# Reshaping a minibinder against a Cohaesibacter L,D-transpeptidase domain protein

We start with a helical minibinder of 68 residues, which rests its second and third helices, and the loop between them, against an L,D-TPase catalytic domain-containing protein from Cohaesibacter. Every structure and outcome here is computed rather than measured.

The starting binder: QQESEEEREARKQAKKDAAVNKLLDNGEYRNMAEIIAHFDLDDPDEGEIFMDVLDEVLDRREQRQQQQ

The target: MITIKKKPLSISQGHCITGSTVFACALGQTGQTAFKQEGDGATPLTHTRPLYGFYRPDRESKPRSTLPFIPISKSMGWCDAIDHPSYNRRVRLPFGASCEAMWRDDSLYDLVVVLDINITQRQKGRGSALFMHVAREGYKPTEGCIALAKQNLRLLLQVMTTNSRIQIIR

From helix 2, the binder's Met32 and Ile36 lie against target Leu51 and Pro68. From helix 3, Phe50, Met51 and Leu54 cover a hydrophobic patch around target Tyr52 and Ile70. Salt bridges flank this core: binder Asp42 pairs with target Lys62, while binder Glu48, Asp52 and Glu62 meet the target's arginines. Each trial alters the best design so far, which we call the incumbent.

## Trial 1: threonine in place of Ala33, glutamine in place of Asp55

Following these substitutions, the binder is predicted to bind more strongly, and we keep both. Asp55 only grazes target Arg89 and Arg90, whereas glutamine lies against both and hydrogen-bonds to the Arg90 backbone. Thr33 adds a light touch on target Asn163. Glutamine makes the more visible change, but we cannot divide the credit.

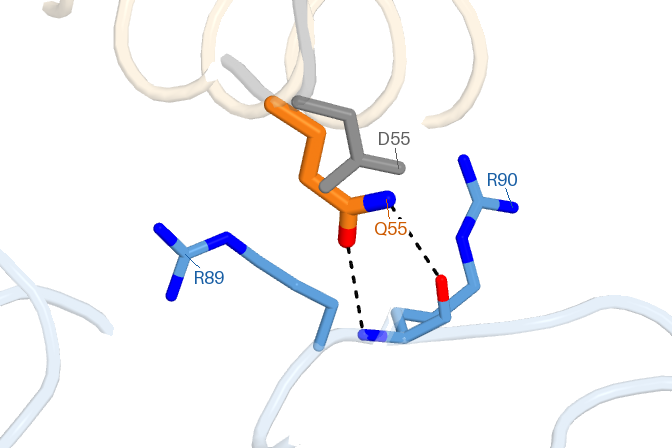
Glutamine (orange) in place of Asp55 (gray), with target Arg89 and Arg90 (blue). Only one of the repeated predictions is pictured each time, with dashes for its possible hydrogen bonds; the text goes by what most predictions agree on, which may be fewer bonds.

## Trial 2: glutamate in place of Gly47

The predicted effect of this glutamate is detrimental. Gly47, in helix 3, just brushes target Ile70. Glutamate reaches target Lys62, but the binder loses its salt bridges to target Arg92 and its Met51 contact with target Phe54. Making room for a side chain here probably disturbs the helix's seating.

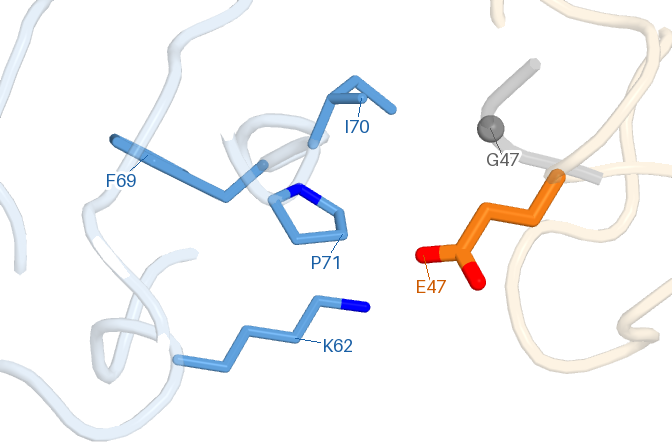
Glutamate in place of Gly47, with target Lys62 and Ile70.

## Trial 3: histidine in place of Leu41, methionine in place of Leu54

The modeled complex suggests that this pair leaves binding about the same, so the incumbent stays. His41 preserves the backbone hydrogen bond to target Lys62 and the contact with target Pro68, and Met54 still covers target Tyr52. Binder Glu62 lets go of target Arg89 at no evident cost.

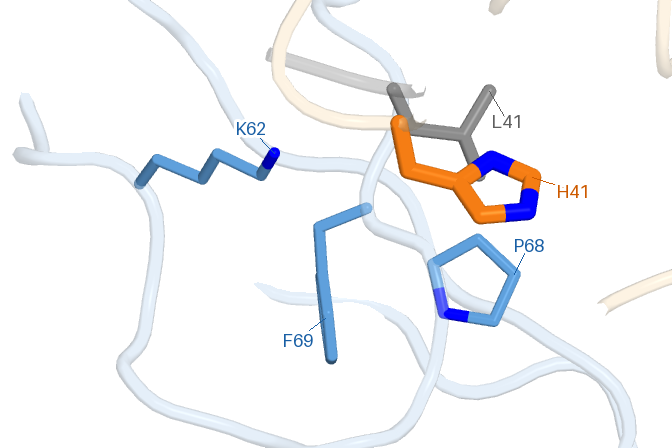
Histidine in place of Leu41, with target Lys62, Pro68 and Phe69.

## Trial 4: isoleucine in place of Met32

Relative to the incumbent, isoleucine makes the predicted interaction neither stronger nor weaker, and is not kept. Both side chains rest on target Leu51, which seems content with either a flexible or a branched hydrophobic partner.

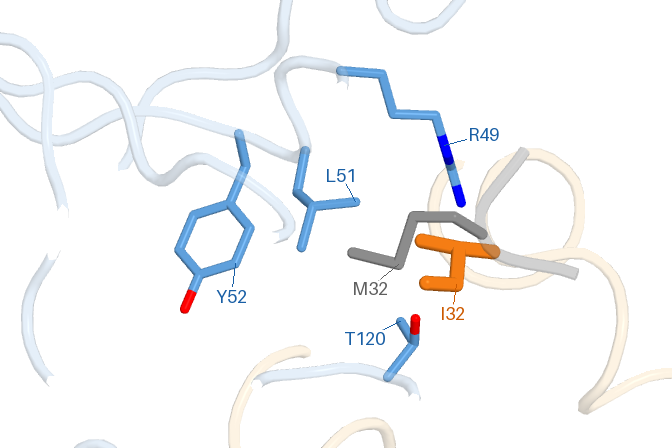
Isoleucine in place of Met32, with target Leu51 and Tyr52.

## Trial 5: arginine in place of Glu62

With this arginine, the binder is predicted to bind far more weakly. Glu62, late in helix 3, forms salt bridges with target Arg89 and Arg122. Its replacement still leans on Arg122, but brings a positive charge close to both. Repulsion where there was attraction is the likely cause.

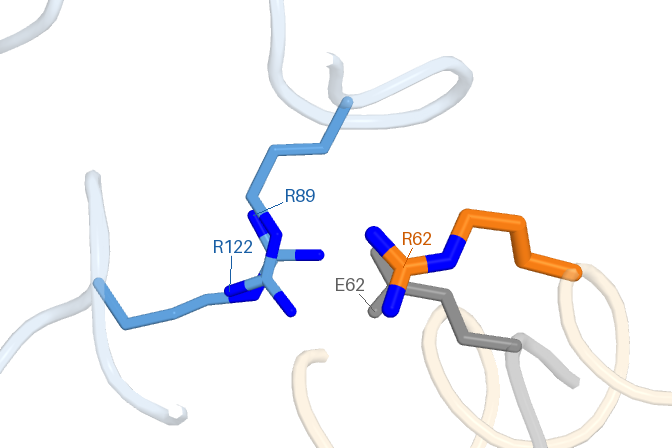
Arginine in place of Glu62, with target Arg89 and Arg122.

## Trial 6: tyrosine in place of Met51, methionine in place of Arg61

The computed effect of this pair is severely detrimental. Met51 nestles among target Tyr52, Phe54, Ile70 and Arg90, while Arg61 has no lasting partner on the target. The variant cannot be placed reliably, so we have no new contacts to read. A rigid ring may fit poorly where methionine can bend, though either substitution could be responsible.

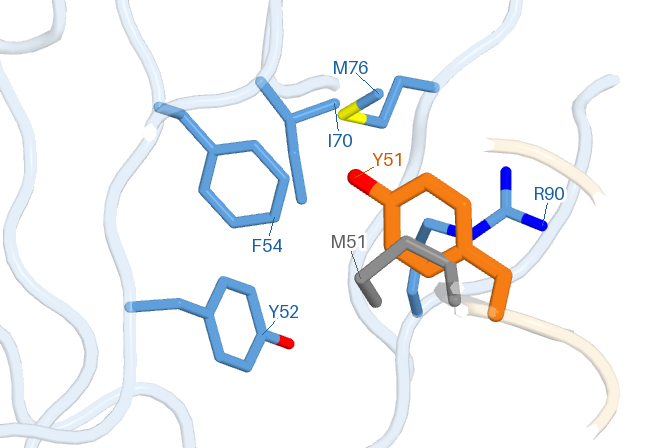
Tyrosine in place of Met51, with target Tyr52, Phe54, Ile70 and Arg90.

## Trial 7: glycine in place of Leu41, arginine in place of Leu54

Modeling suggests that these substitutions loosen binding greatly. In the incumbent, Leu41 covers target Pro68 and Leu54 covers target Tyr52; the variant's position is uncertain. Histidine and methionine were tolerated here, so the trouble may be stripping the loop of a side chain, charging a hydrophobic contact, or both.

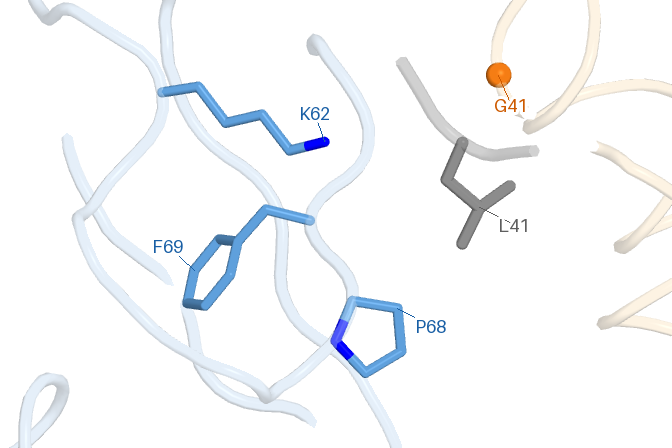
Glycine in place of Leu41, with the variant laid onto the earlier pose beside target Lys62 and Pro68.

## Trial 8: tryptophan in place of Gln55

Against the incumbent, tryptophan makes the predicted interaction weaker. The ring keeps glutamine's contact with target Arg89, but gives up both the packing and the backbone hydrogen bond at target Arg90. A smaller, polar side chain seems better able to engage that arginine.

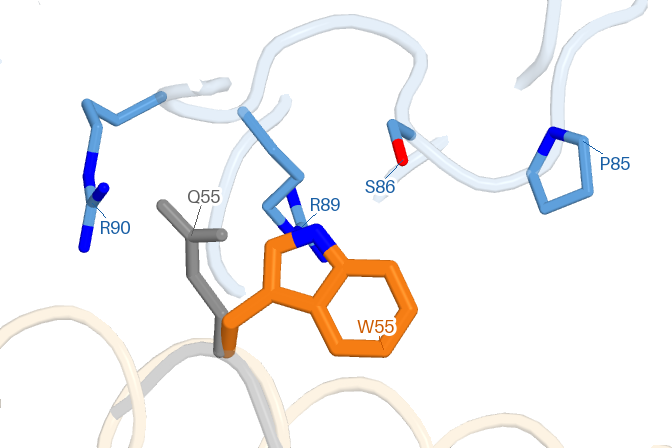
Tryptophan in place of Gln55, with target Arg89 and Arg90.

## Trial 9: valine in place of Ile36

Following this trim, the binder is expected to bind about as strongly as before, and isoleucine stays. Valine is one carbon smaller yet still reaches target Pro68. Polar links to target Lys62 and Arg92 drop out elsewhere, with little apparent consequence.

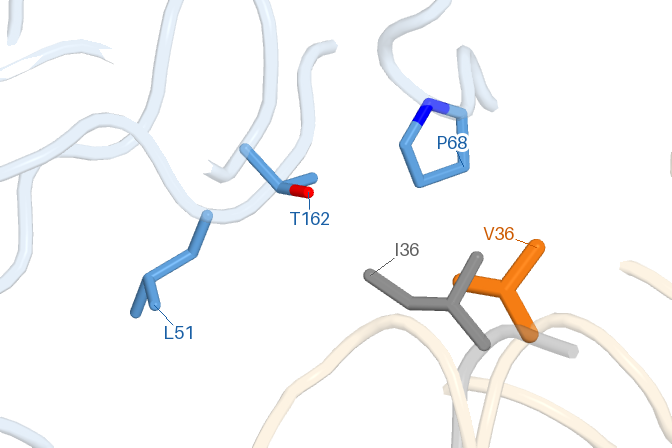
Valine in place of Ile36, with target Leu51, Pro68 and Thr162.

## Trial 10: leucine in place of Ile49, aspartate in place of Gln55

The predicted effect of this pair is neutral, and neither is kept. Position 49 makes no consistent target contact with either side chain. Aspartate trades glutamine's packing and hydrogen bond for a salt bridge to target Arg90. Notice that this restores the starting residue, which cautions us against crediting the first trial to glutamine alone.

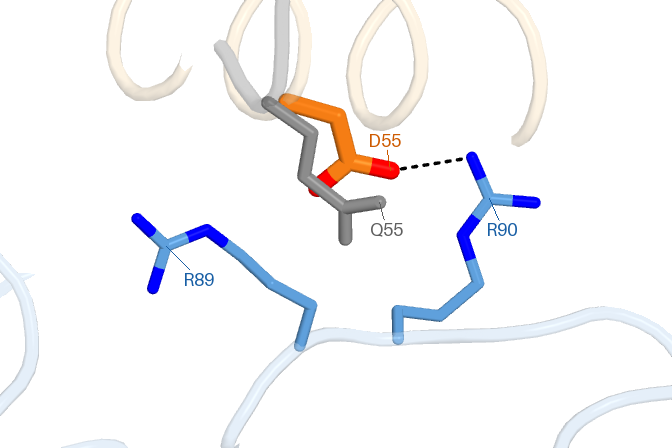
Aspartate in place of Gln55, with target Arg89 and Arg90.

## Trial 11: phenylalanine in place of Lys16

The modeled complex suggests that phenylalanine tightens binding, and it joins the incumbent. Neither residue at this helix 1 position holds onto the target, but the pose shifts. Binder Glu9 gains a salt bridge to target Arg92, and binder Thr33 settles on target Leu51, hydrogen-bonding to its backbone. Some packing by binder Met32, Leu41 and Phe50 is lost. The benefit looks indirect, perhaps arising from how the binder's helices sit together.

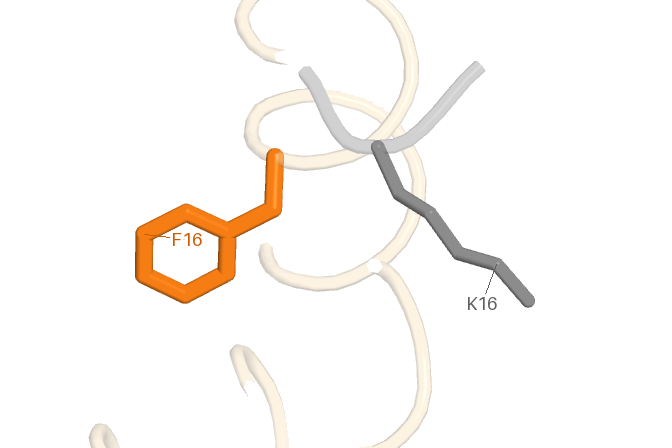
Phenylalanine in place of Lys16, with no target residue near enough to draw.

## Trial 12: arginine in place of Leu41, proline in place of Asp42

Relative to the new incumbent, these substitutions make the predicted interaction much weaker. The original loop grips target Lys62 through the Leu41 backbone and the Asp42 carboxylate. Now Arg41 bonds to the backbone of target Thr66, Pro42 scarcely reaches the lysine, and the pose moves, undoing the Glu9 salt bridge and Thr33 hydrogen bond. Lost negative charge, added positive charge and proline's stiffness could all contribute.

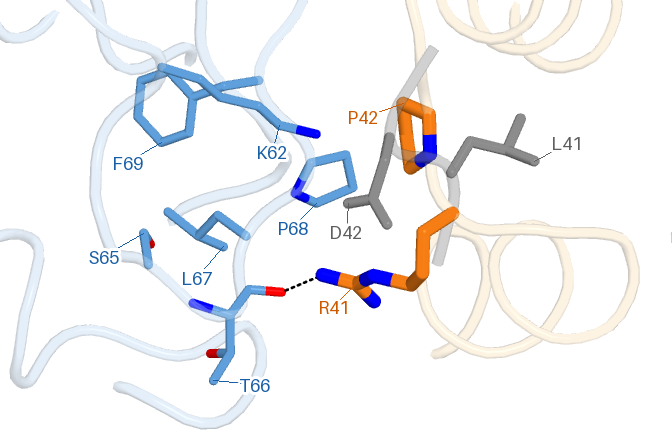
Arginine and proline in place of Leu41 and Asp42, with the old binder laid onto the new pose beside target Lys62, Thr66 and Pro68.

## Trial 13: aspartate in place of Glu9, tyrosine in place of Met51

After these substitutions, the binder is predicted to bind far more weakly. The shorter Asp9 no longer holds target Arg92. Tyr51 looks well connected, keeping methionine's partners, touching target Phe54 and hydrogen-bonding to target Tyr52. However, binder Phe50 leaves target Ile70, and binder Gln55 loses its hydrogen bond. The ring may crowd its neighbors out; both Tyr51 variants fare badly, though neither isolates it.

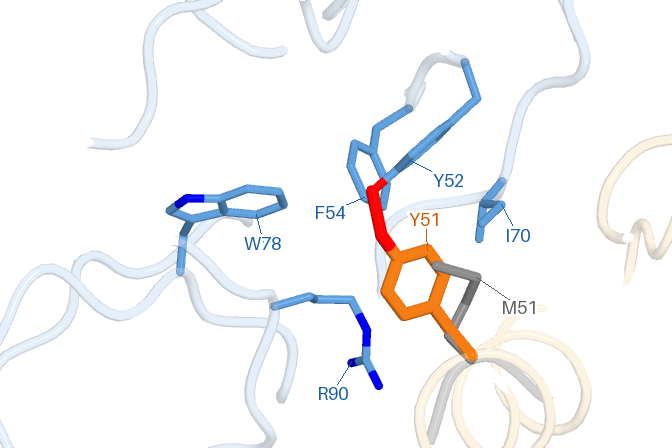
Tyrosine in place of Met51, with target Tyr52, Phe54, Ile70 and Arg90.

## Trial 14: threonine in place of Ser4

The computed effect of threonine is neutral, so serine remains. Both are small hydroxyl-bearing residues, and here, near the binder's amino terminus, neither engages the target.

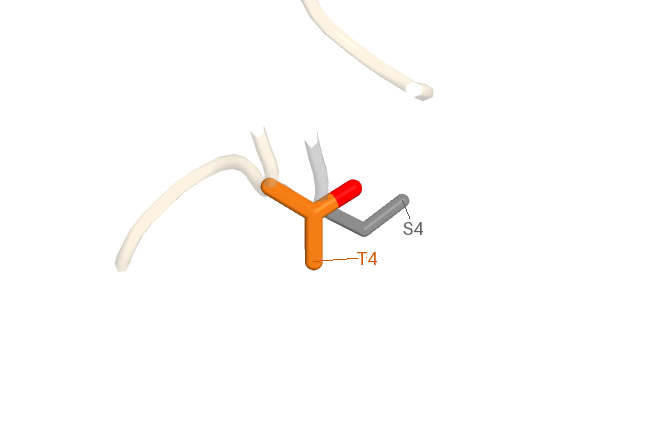
Threonine in place of Ser4, with no target residue close enough to show.

## Trial 15: arginine in place of Ala37, histidine in place of Phe50

The model suggests that this pair loosens binding sharply. Ala37 tucks against target Pro68, and Phe50 against target Ile70. In the shifted pose, Arg37 instead hydrogen-bonds to target Asn163, and the more polar His50 finds no stable partner. New contacts farther along helix 3 apparently cannot repay the lost hydrophobic packing.

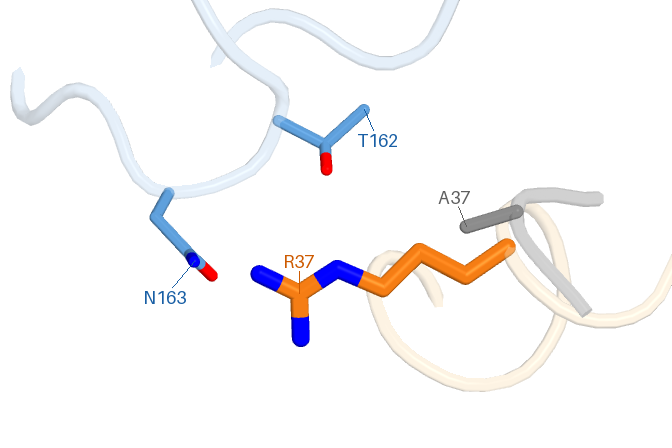
Arginine in place of Ala37, with the old binder laid onto the new pose beside target Thr162 and Asn163.

## Trial 16: glutamate in place of Ala19

Compared with the incumbent, glutamate leaves the predicted interaction essentially level, and is not kept. This helix 1 position stays off the interface before and after, so the added charge presumably has nothing on the target to pair with.

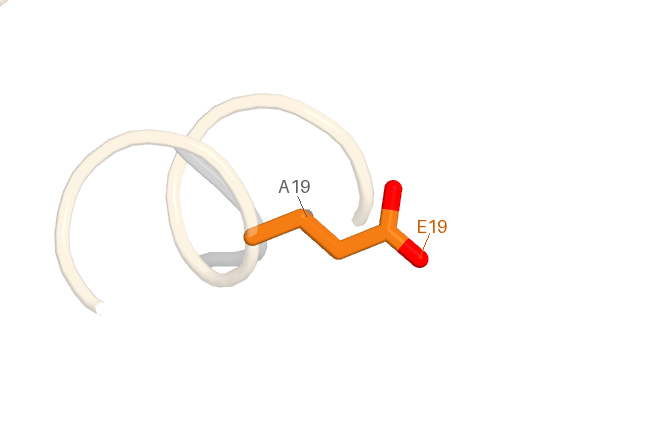
Glutamate in place of Ala19, with no target residue in drawing range.

## Trial 17: isoleucine in place of Ala37, tryptophan in place of Glu62

Following these substitutions, the binder is expected to bind much more weakly. Ile37 loses alanine's contact with target Pro68. Glu62 has no firm partner in this incumbent, and tryptophan merely skims target Arg122. The pose moves, again costing the binder its Glu9 salt bridge and Thr33 hydrogen bond. Position 37 may have little room, although both larger residues came with a second substitution.

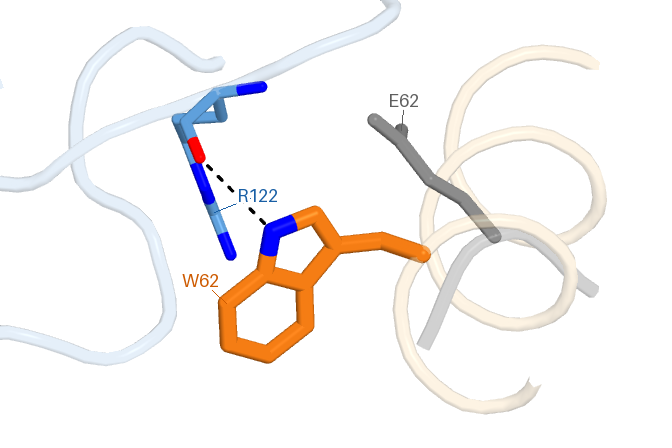
Tryptophan in place of Glu62, with the old binder laid onto the new pose beside target Arg122.

## Trial 18: asparagine in place of Asp40

The predicted effect of asparagine is neutral, and aspartate stays. This loop residue exchanges a salt bridge with target Lys62 for a hydrogen bond. That may suffice because binder Asp42 already offers the lysine a negative charge.

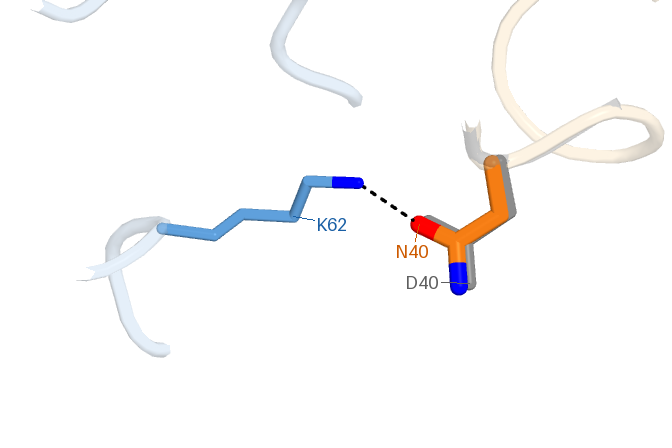
Asparagine in place of Asp40, with target Lys62.

## Trial 19: leucine in place of Glu48

The modeled complex suggests that leucine tightens binding, and we carry it forward. Glu48, in helix 3, hydrogen-bonds to target Ser73 and Ser75. Leucine surrenders those bonds, stays against target Ser75 and Arg92, and adds target Met76. A carboxylate is costly to pull out of water, so a nonpolar side chain beside methionine is plausibly the better bargain.

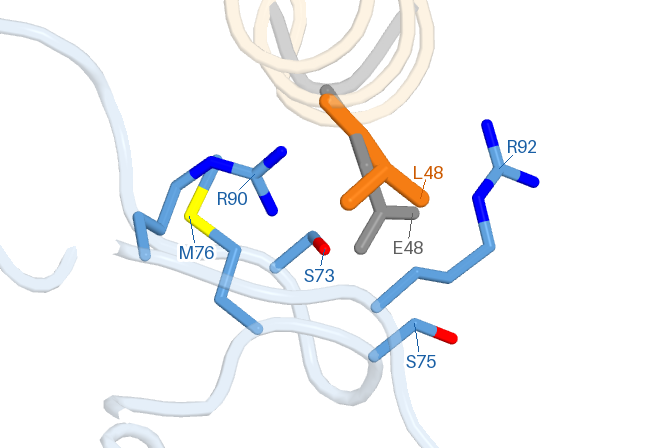
Leucine in place of Glu48, with target Ser73, Ser75, Met76 and Arg92.

## Phe16, Thr33, Leu48 and Gln55 together

The best design carries these four substitutions. It is predicted to bind far better than the start, through a confidently modeled interface.

Its sequence: QQESEEEREARKQAKFDAAVNKLLDNGEYRNMTEIIAHFDLDDPDEGLIFMDVLQEVLDRREQRQQQQ

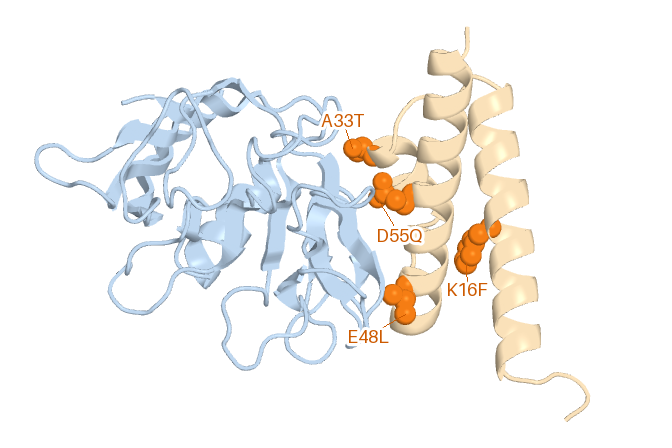
The whole final complex, with the target pale blue, the binder pale orange, and side chains that differ from the start as orange spheres.

So what does this target want? The predictions favor hydrophobic cover for its Tyr52, Pro68 and Ile70, supplied by binder Met32, Ile36, Ala37, Phe50 and Met51, with Leu48 extending that cover to target Met76. Similar nonpolar residues are tolerated at binder positions 32 and 36. The paired trials suggest, less firmly, keeping 37 small, 50 hydrophobic and 51 flexible.

Around that core, the predictions favor acidic or polar partners for the target's positive charges: binder Asp40, Asp42 and the Leu41 backbone for target Lys62; binder Asp52 for target Arg90 and Arg92; and binder Glu9 for Arg92 as well. Asparagine also serves at binder position 40, and glutamine or aspartate at 55. Binder Thr33 hydrogen-bonds to the target's backbone, in a pose that appears with Phe16, itself outside the interface.

The predictions disfavor arginine at binder position 62, glutamate at 47, tryptophan at 55, and the combinations that put glycine or proline into the loop at 41 and 42. Throughout, a new contact has to be weighed against the contacts it displaces.